A binder for this site has to satisfy the exposed backbone of a β-strand, cover the greasy side chains beside it, and get along with a rim of charged residues. The site belongs to a DUF370 domain-containing protein from Bacillaceae, and the starting design was an 80-residue minibinder.

Target sequence: MYLHIGEDTLVRTSEIIAILDKESTGFSDVLEEFLARRNQEIVNLSKKEYKSIVITKDQIYYSPLAAGTLKKRSQKLTVQEFPL

Starting binder: PSAAERAALREILGFARRYGDREAERRAREARRRYASPRARRQRVKVEANLPRLGLVVIREPAIASIAILYVSLKLRVRQ

Co-folded model of the target and the binder:
């Protein structure tokens, strides 16, 4: 299963560890420290303002799509796999 | 916090304990203290954590969201 996260980038849904809302980036020192430690792993997919951060095993993506949009897309894929 | 958020917290803390990560446990205790106040709990935050038994869980409680970030850090260290 693949999720489109911007700029024609696809990520396996099983490789996603977490998706963060951009508004969440300023609330916690833990988050700031985490991103600073892994700055070399960041791939910015937005040309203007990113709306979410997608964390996978290998990469951290700054996505132009909101976290709610990405969750809806991932849930829609899961529902389509349940033939009822 | 929602039932899904409470379940996520239990799974994250269980994961940290199983891997013996004292720093993650310490930071989780600090996050619970830091975000316990009503004012701190009004902060807008959204973390969607992909948990092995629960799938993708939306976390809006600031204390639990902060702990979910520690889970992400631990997951990446344990894998490699």
């Amino acid at each position: 299963m693949y999720l489109h996260i911007g700029e024609d980038t696809l990520v396996r849904t099983s490789e996603i560890i977490a998706i963060l809302d951009k508004e969440s980036t300023g609330f916690s020192d833990v988050l700031e420290e985490f991103l600073a430690r892994r700055n070399q792993e960041i791939v910015n997919l937005s040309k203007k303002e990113y709306k979410s951060i997608v964390i996978t095993k290998d990469q951290i993506y700054y996505s132009p799509l909101a976290a709610g949009t990405l969750k809806k897309r991932s849930q829609k894929l899961t529902v389509q796999e349940f033939p009822l | 916090p929602s039932a899904a958020e409470r379940a996520a917290l239990r799974e994250i803390l269980g994961f940290a304990r199983r891997y013996g990560d004292r720093e993650a446990e310490r930071r989780a205790r600090e996050a619970r203290r830091r975000y316990a106040s009503p004012r701190a709990r009004r902060q807008r935050v959204k973390v969607e954590a992909n948990l092995p038994r629960l799938g993708l869980v939306v976390i809006r409680e600031p204390a639990i969201a902060s702990i979910a970030i520690l889970y992400v850090s631990l997951k990446l260290r344990v894998r490699q």

All structures and effects on binding described here came from computational prediction, not laboratory measurement.

In the starting model, the binder's first strand paired with target residues I17 to D21, its second strand lay against target K71, and its fourth helix covered a hydrophobic patch around target F34. Each candidate added mutations to the running best, initially this design.

The first candidate was R44V/E48N. The binder's loop residue R44 grazed target E23, while E48, on the first strand, paired with the backbone of target I19 and lay against I19, A67 and K71. The mutations were predicted to impair binding severely. No reliable bound structure emerged, leaving the cause unclear.

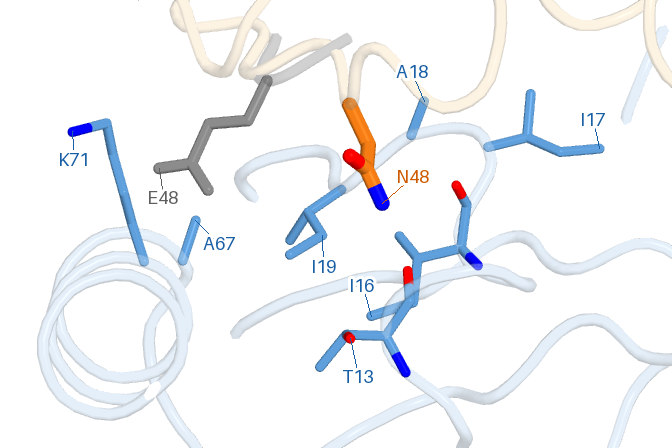
E48N overlaid on the earlier pose near target I19, A67 and K71, with the old side chain gray, the new one orange and target residues blue. In every panel, a dashed line is a polar contact in that particular model; a bond that most other predictions lack is treated as absent in the text.

V47L/K75A altered a strand valine that rested on target L20 and a fourth-helix lysine that rested on target I17. Predicted binding was greatly impaired, and the binder could not be placed with confidence. Leucine may have crowded the strand, or alanine may have left I17 uncovered.

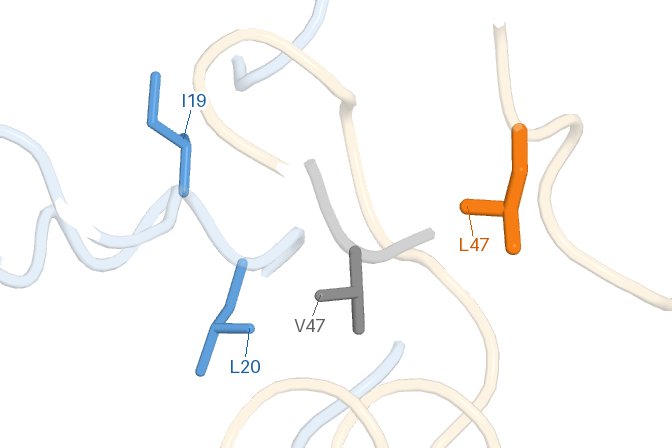
V47L overlaid on the earlier pose, beside target I19 and L20.

Next came A49S/N50H, both on the first strand. A49 brushed target I17 and A18, while N50 hydrogen-bonded to the backbone of target I16 and both paired with and leaned on I17. This combination was predicted to impair binding sharply, with no dependable pose. Histidine might not reproduce asparagine's hydrogen-bond geometry, and serine might sit poorly among nonpolar neighbors.

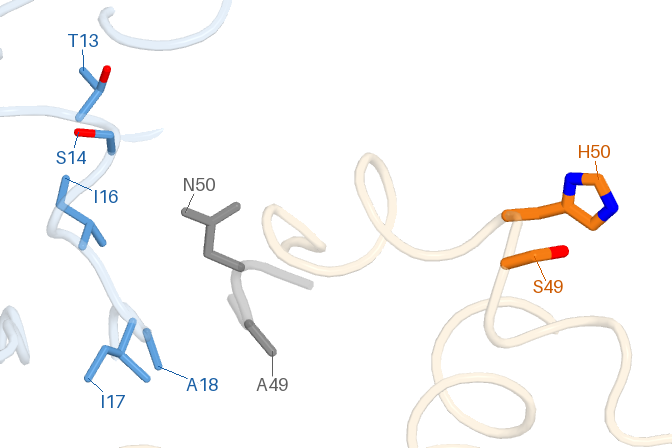
A49S/N50H superimposed on the earlier pose, near target I16, I17 and A18.

K46R/N50L replaced the same asparagine along with binder K46, which paired with the backbone of target D21 and used its own backbone to hydrogen-bond to target S24. A large impairment of binding was predicted, and the complex was too uncertain to interpret. Leucine's inability to form side-chain hydrogen bonds offered one possible reason.

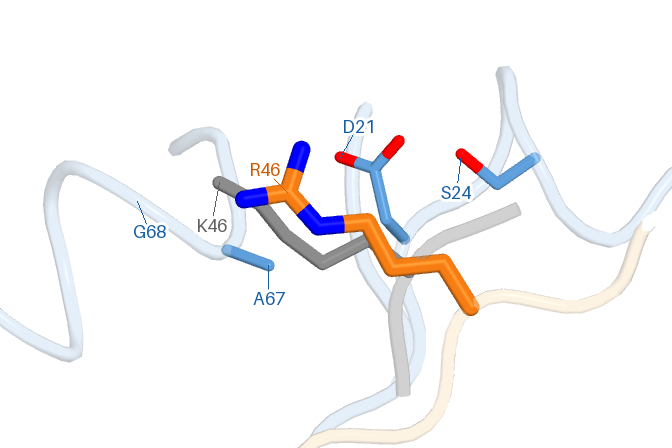
K46R with target D21 and S24.

In V45G/A65L, the original loop valine sat against target S24 and F27, and the fourth-helix alanine just reached F27. Binding was predicted to be badly impaired, with no convincing placement. Glycine could have loosened the loop, or leucine could have been too bulky beside the aromatic ring.

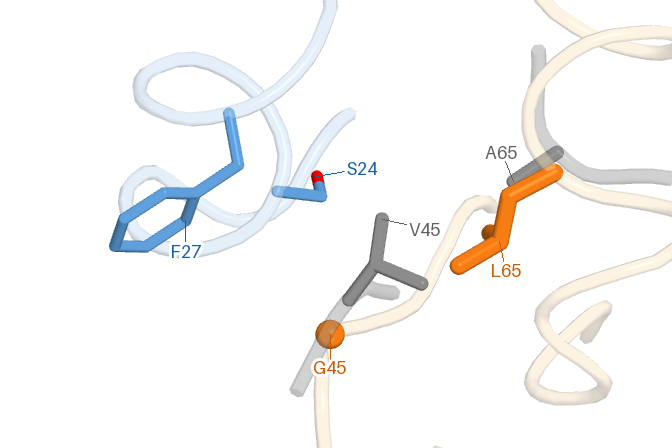
V45G/A65L with target S24 and F27.

E48I/S73D changed the strand glutamate lying on target I19, A67 and K71, plus a fourth-helix serine that skimmed target F34 and R38. Together they were predicted to improve binding greatly, and this became the running best. I48 kept the glutamate's contacts, D73 met target F34 and formed salt bridges with R37 and R38, and binder I69 also reached F34. Isoleucine plausibly suited both the strand and the nonpolar surface beneath it, while aspartate complemented the arginines, though their contributions were not separated.

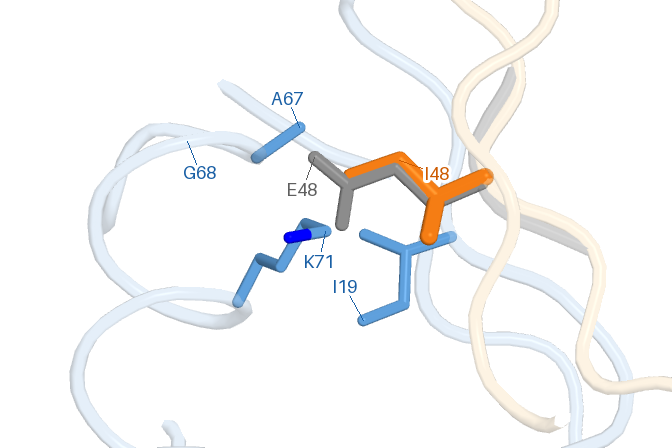
E48I among target I19, A67, G68 and K71.

From this new base, I48D/A65M replaced that isoleucine and binder A65, which now rested on target F27. The pair was predicted to impair binding heavily and yielded no trustworthy pose. Short, charged aspartate seemed a poor cover for target I19, but crowding by methionine was also possible.

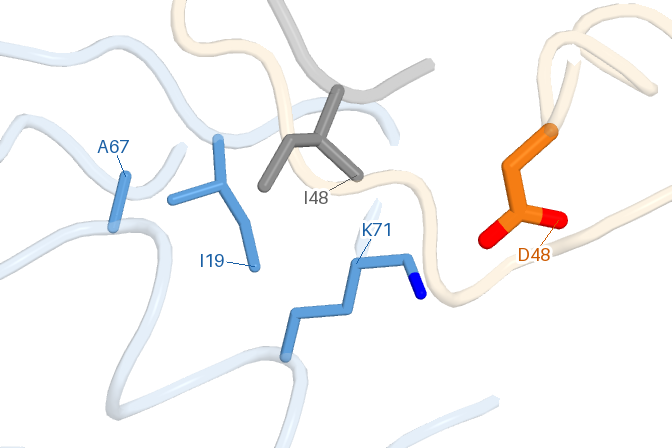
I48D overlaid on the earlier pose, with target I19, A67 and K71.

P38A/A49I involved a third-helix proline with no lasting target contact and the strand alanine bordering target I17 and A18. Predicted binding was essentially unchanged, and neither mutation was kept. I49 still only brushed those residues, suggesting that its extra bulk found little to cover.

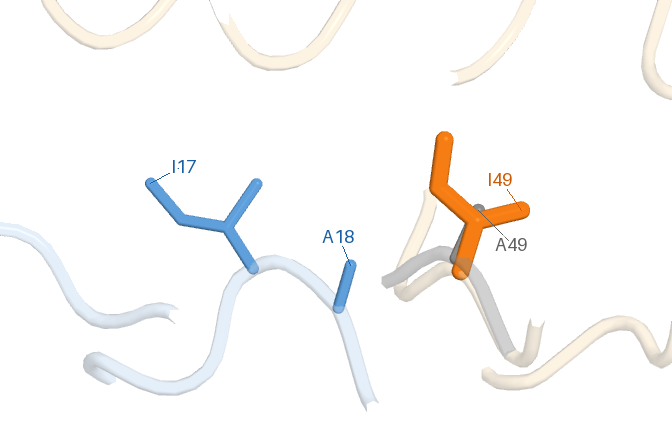
A49I beside target I17 and A18.

R44I/I69M combined a peripheral position with a central one: binder R44 grazed target E23 and S24, whereas I69 nestled among target L20, V30, L31 and F34. The prediction was for severely impaired binding, without a credible complex. Flexible methionine may have fitted that hollow less well than branched isoleucine, although both candidates that removed R44 had now fared badly.

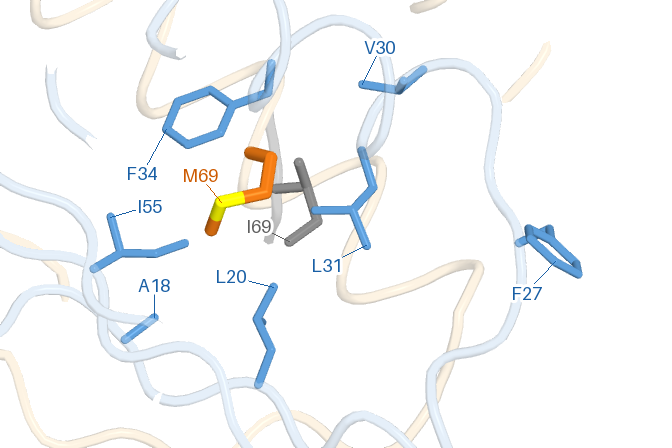
I69M amid target L20, V30, L31 and F34.

Y35M/N50L revisited the asparagine bonded to target I16 and I17, along with a second-helix tyrosine that hydrogen-bonded to the backbone of target F27 and touched S28. It was predicted to impair binding strongly. M35 made no steady contact, and L50 retained only the backbone pairing with I17. Binder R34 also lost its salt bridge to target D29, and binder L56 left target K71. Both original side chains probably supplied hydrogen bonds that nonpolar replacements could not.

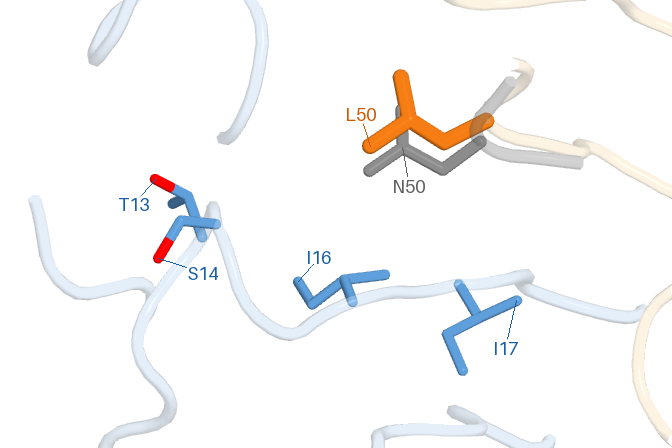
N50L near target T13, S14, I16 and I17.

K46R/D73Q exchanged the lysine paired with target D21 and the aspartate bridging target R37 and R38. Binding was predicted to stay about level, so the running best stood. R46 added a salt bridge to D21, while Q73 kept touching target F34 but gave up the arginine bridges, and binder I69 slipped off target V30 and F34. Gains and losses may have canceled, or these salt bridges may have mattered little.

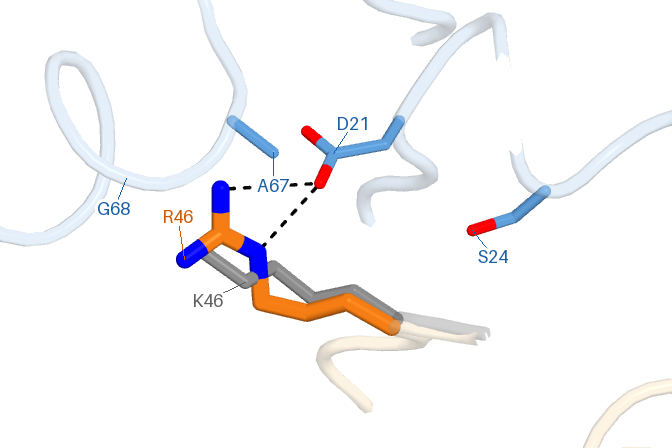
K46R alongside target D21, S24, A67 and G68.

With V45W/L56T, the residues replaced were the loop valine on target F27 and a second-strand leucine on target K71. This candidate was predicted to impair binding. W45 reached both F27 and S28, but T56 scarcely met K71, and packing was lost between binder A65 and target F27 and between binder N50 and target I17. The large ring may have displaced its neighbors, or threonine may have been too short.

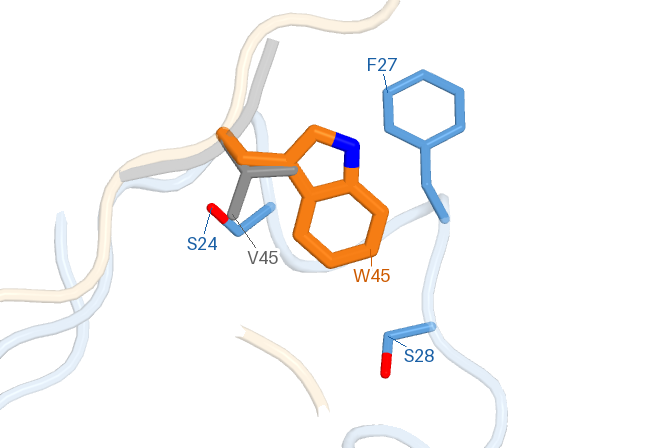
V45W by target S24, F27 and S28.

V45W/I48H coupled the same mutation beside target F27 with a change to the isoleucine covering target I19, A67 and K71. Here the predicted impairment of binding was large. W45 again touched F27 and S28 as binder A65 lost F27, while H48 kept the old contacts and added a hydrogen bond to the I19 backbone. The contacts alone did not explain so large a drop, though partly burying a polar ring could have been costly.

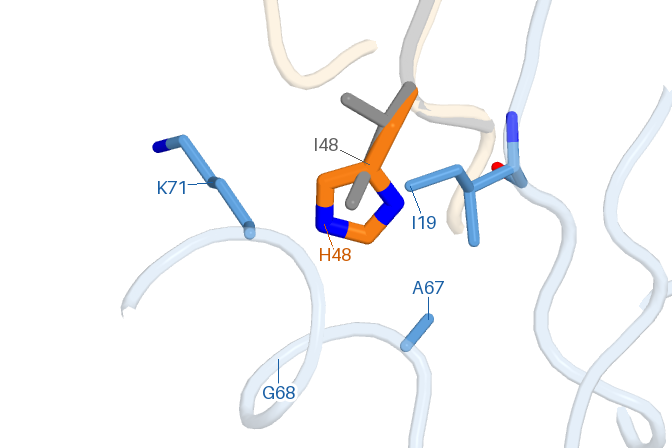
I48H with target I19, A67, G68 and K71.

Two binder valines changed in V45M/V72Y, one against target F27 and the other, on the fourth helix, tucked between target I17, F34 and I55. Modelled binding was drastically impaired, and no reliable arrangement was found. Tyrosine was perhaps too big for that pocket, although every candidate that replaced V45 had also lost ground.

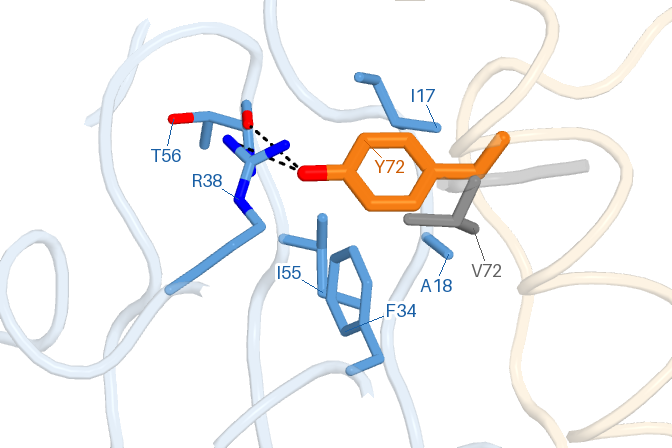
V72Y among target I17, A18, F34 and I55.

A49V/R79M altered the alanine at the edge of target I17 and A18 and a fourth-helix arginine that hardly reached target K57. The mutations were predicted to improve binding, and both were carried forward. V49 remained a glancing contact, while M79 settled against K57. Methionine can lie along a lysine's hydrocarbon stem without charge repulsion, and valine favors strands, so either could have helped.

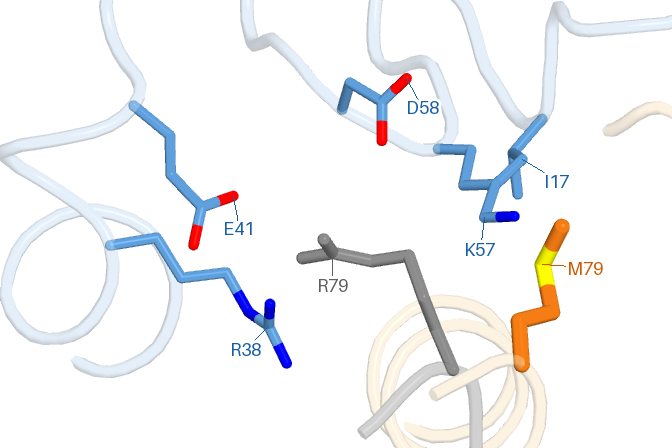
R79M near target R38, E41, K57 and D58.

Y35F/V72I removed the hydroxyl from the tyrosine then resting on target S28 and lengthened the valine between target I17, F34 and I55. No appreciable change in binding was predicted, and the pair was set aside. F35 lay on target F27 and I72 additionally reached target A18, while binder S66 lost a hydrogen bond to S28. Both positions appeared to tolerate close chemical relatives.

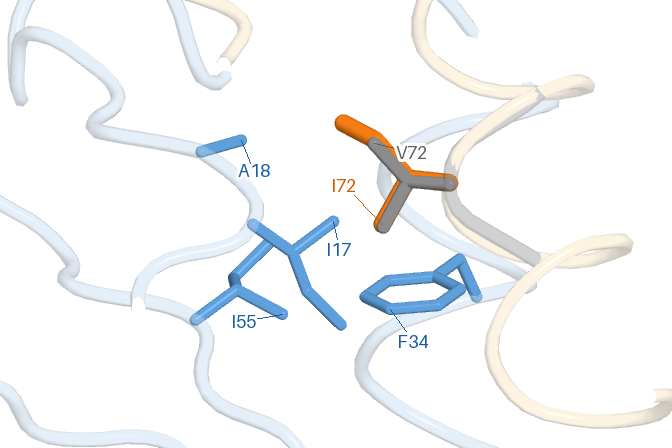
V72I with target I17, A18, F34 and I55.

In Y19V/V58T, the first-helix tyrosine had no persistent target contact, and the second-strand valine leaned on target K71. Predicted binding improved, making this the running best. T58 hydrogen-bonded to K71, V19 stayed clear of the interface, and the bond from binder S66 to target S28 disappeared. Threonine plausibly offered the lysine a polar partner while keeping valine's shape, but an effect of Y19V on the binder's fold could not be excluded.

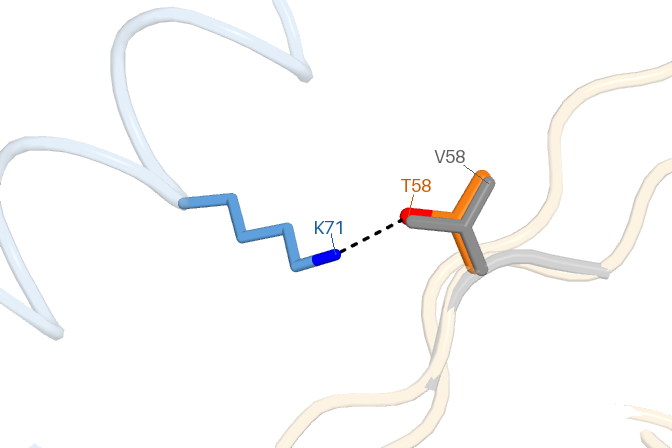
V58T next to target K71.

I48R/D73W replaced the isoleucine over target I19, A67 and K71 and the aspartate beside target F34, R37 and R38. It was predicted to impair binding markedly. R48 gained a salt bridge to target D21, and W73 lay across target E33, F34 and R37 without the aspartate's bridges. Meanwhile binder K46 lost its backbone pairing with D21, and binder R27 and R34 lost their salt bridges to target E33 and D29. The bulkier side chains may have made their new contacts at the expense of the wider fit.

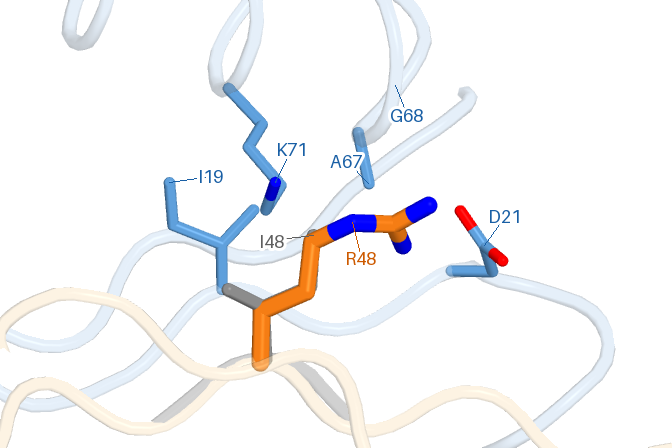
I48R with target I19, D21, A67 and K71.

The best design overall was therefore Y19V/E48I/A49V/V58T/S73D/R79M, which was predicted to improve binding greatly over the start.

Final binder: PSAAERAALREILGFARRVGDREAERRAREARRRYASPRARRQRVKVIVNLPRLGLVTIREPAIASIAILYVDLKLRVMQ

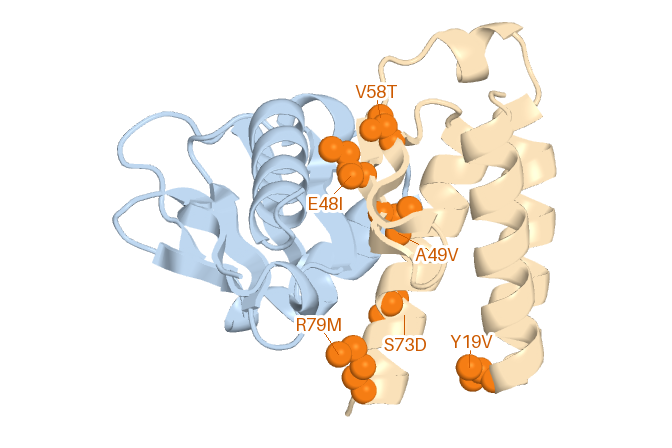
The final complex, with the target pale blue, the binder pale orange and side chains that differ from the start as orange spheres.

For this target, the predictions favored a binder strand that paired with target D21, I19 and I17 through positions 46, 48 and 50. Along it they preferred compact hydrophobic residues at 45, 47 and 48 and a hydrogen-bonding asparagine at 50. On the fourth helix, aliphatic I69, V72 and L76 covered the patch around target F34, with isoleucine also tolerated at 72. At the rim, the favored design placed an aromatic residue at 35 near target F27, leucine at 56 and threonine at 58 by target K71, methionine at 79 on target K57, and aspartate at 73 by the target's arginines, although glutamine served there alongside K46R.

Because mutations came in pairs, these preferences remain inferences. The predictions argued against polar or charged residues at binder position 48, replacing R44, V45 or N50, and putting bulky side chains at 65, 72 or 73. They favored a close fit that preserved the strand pairing over extra contacts from larger side chains.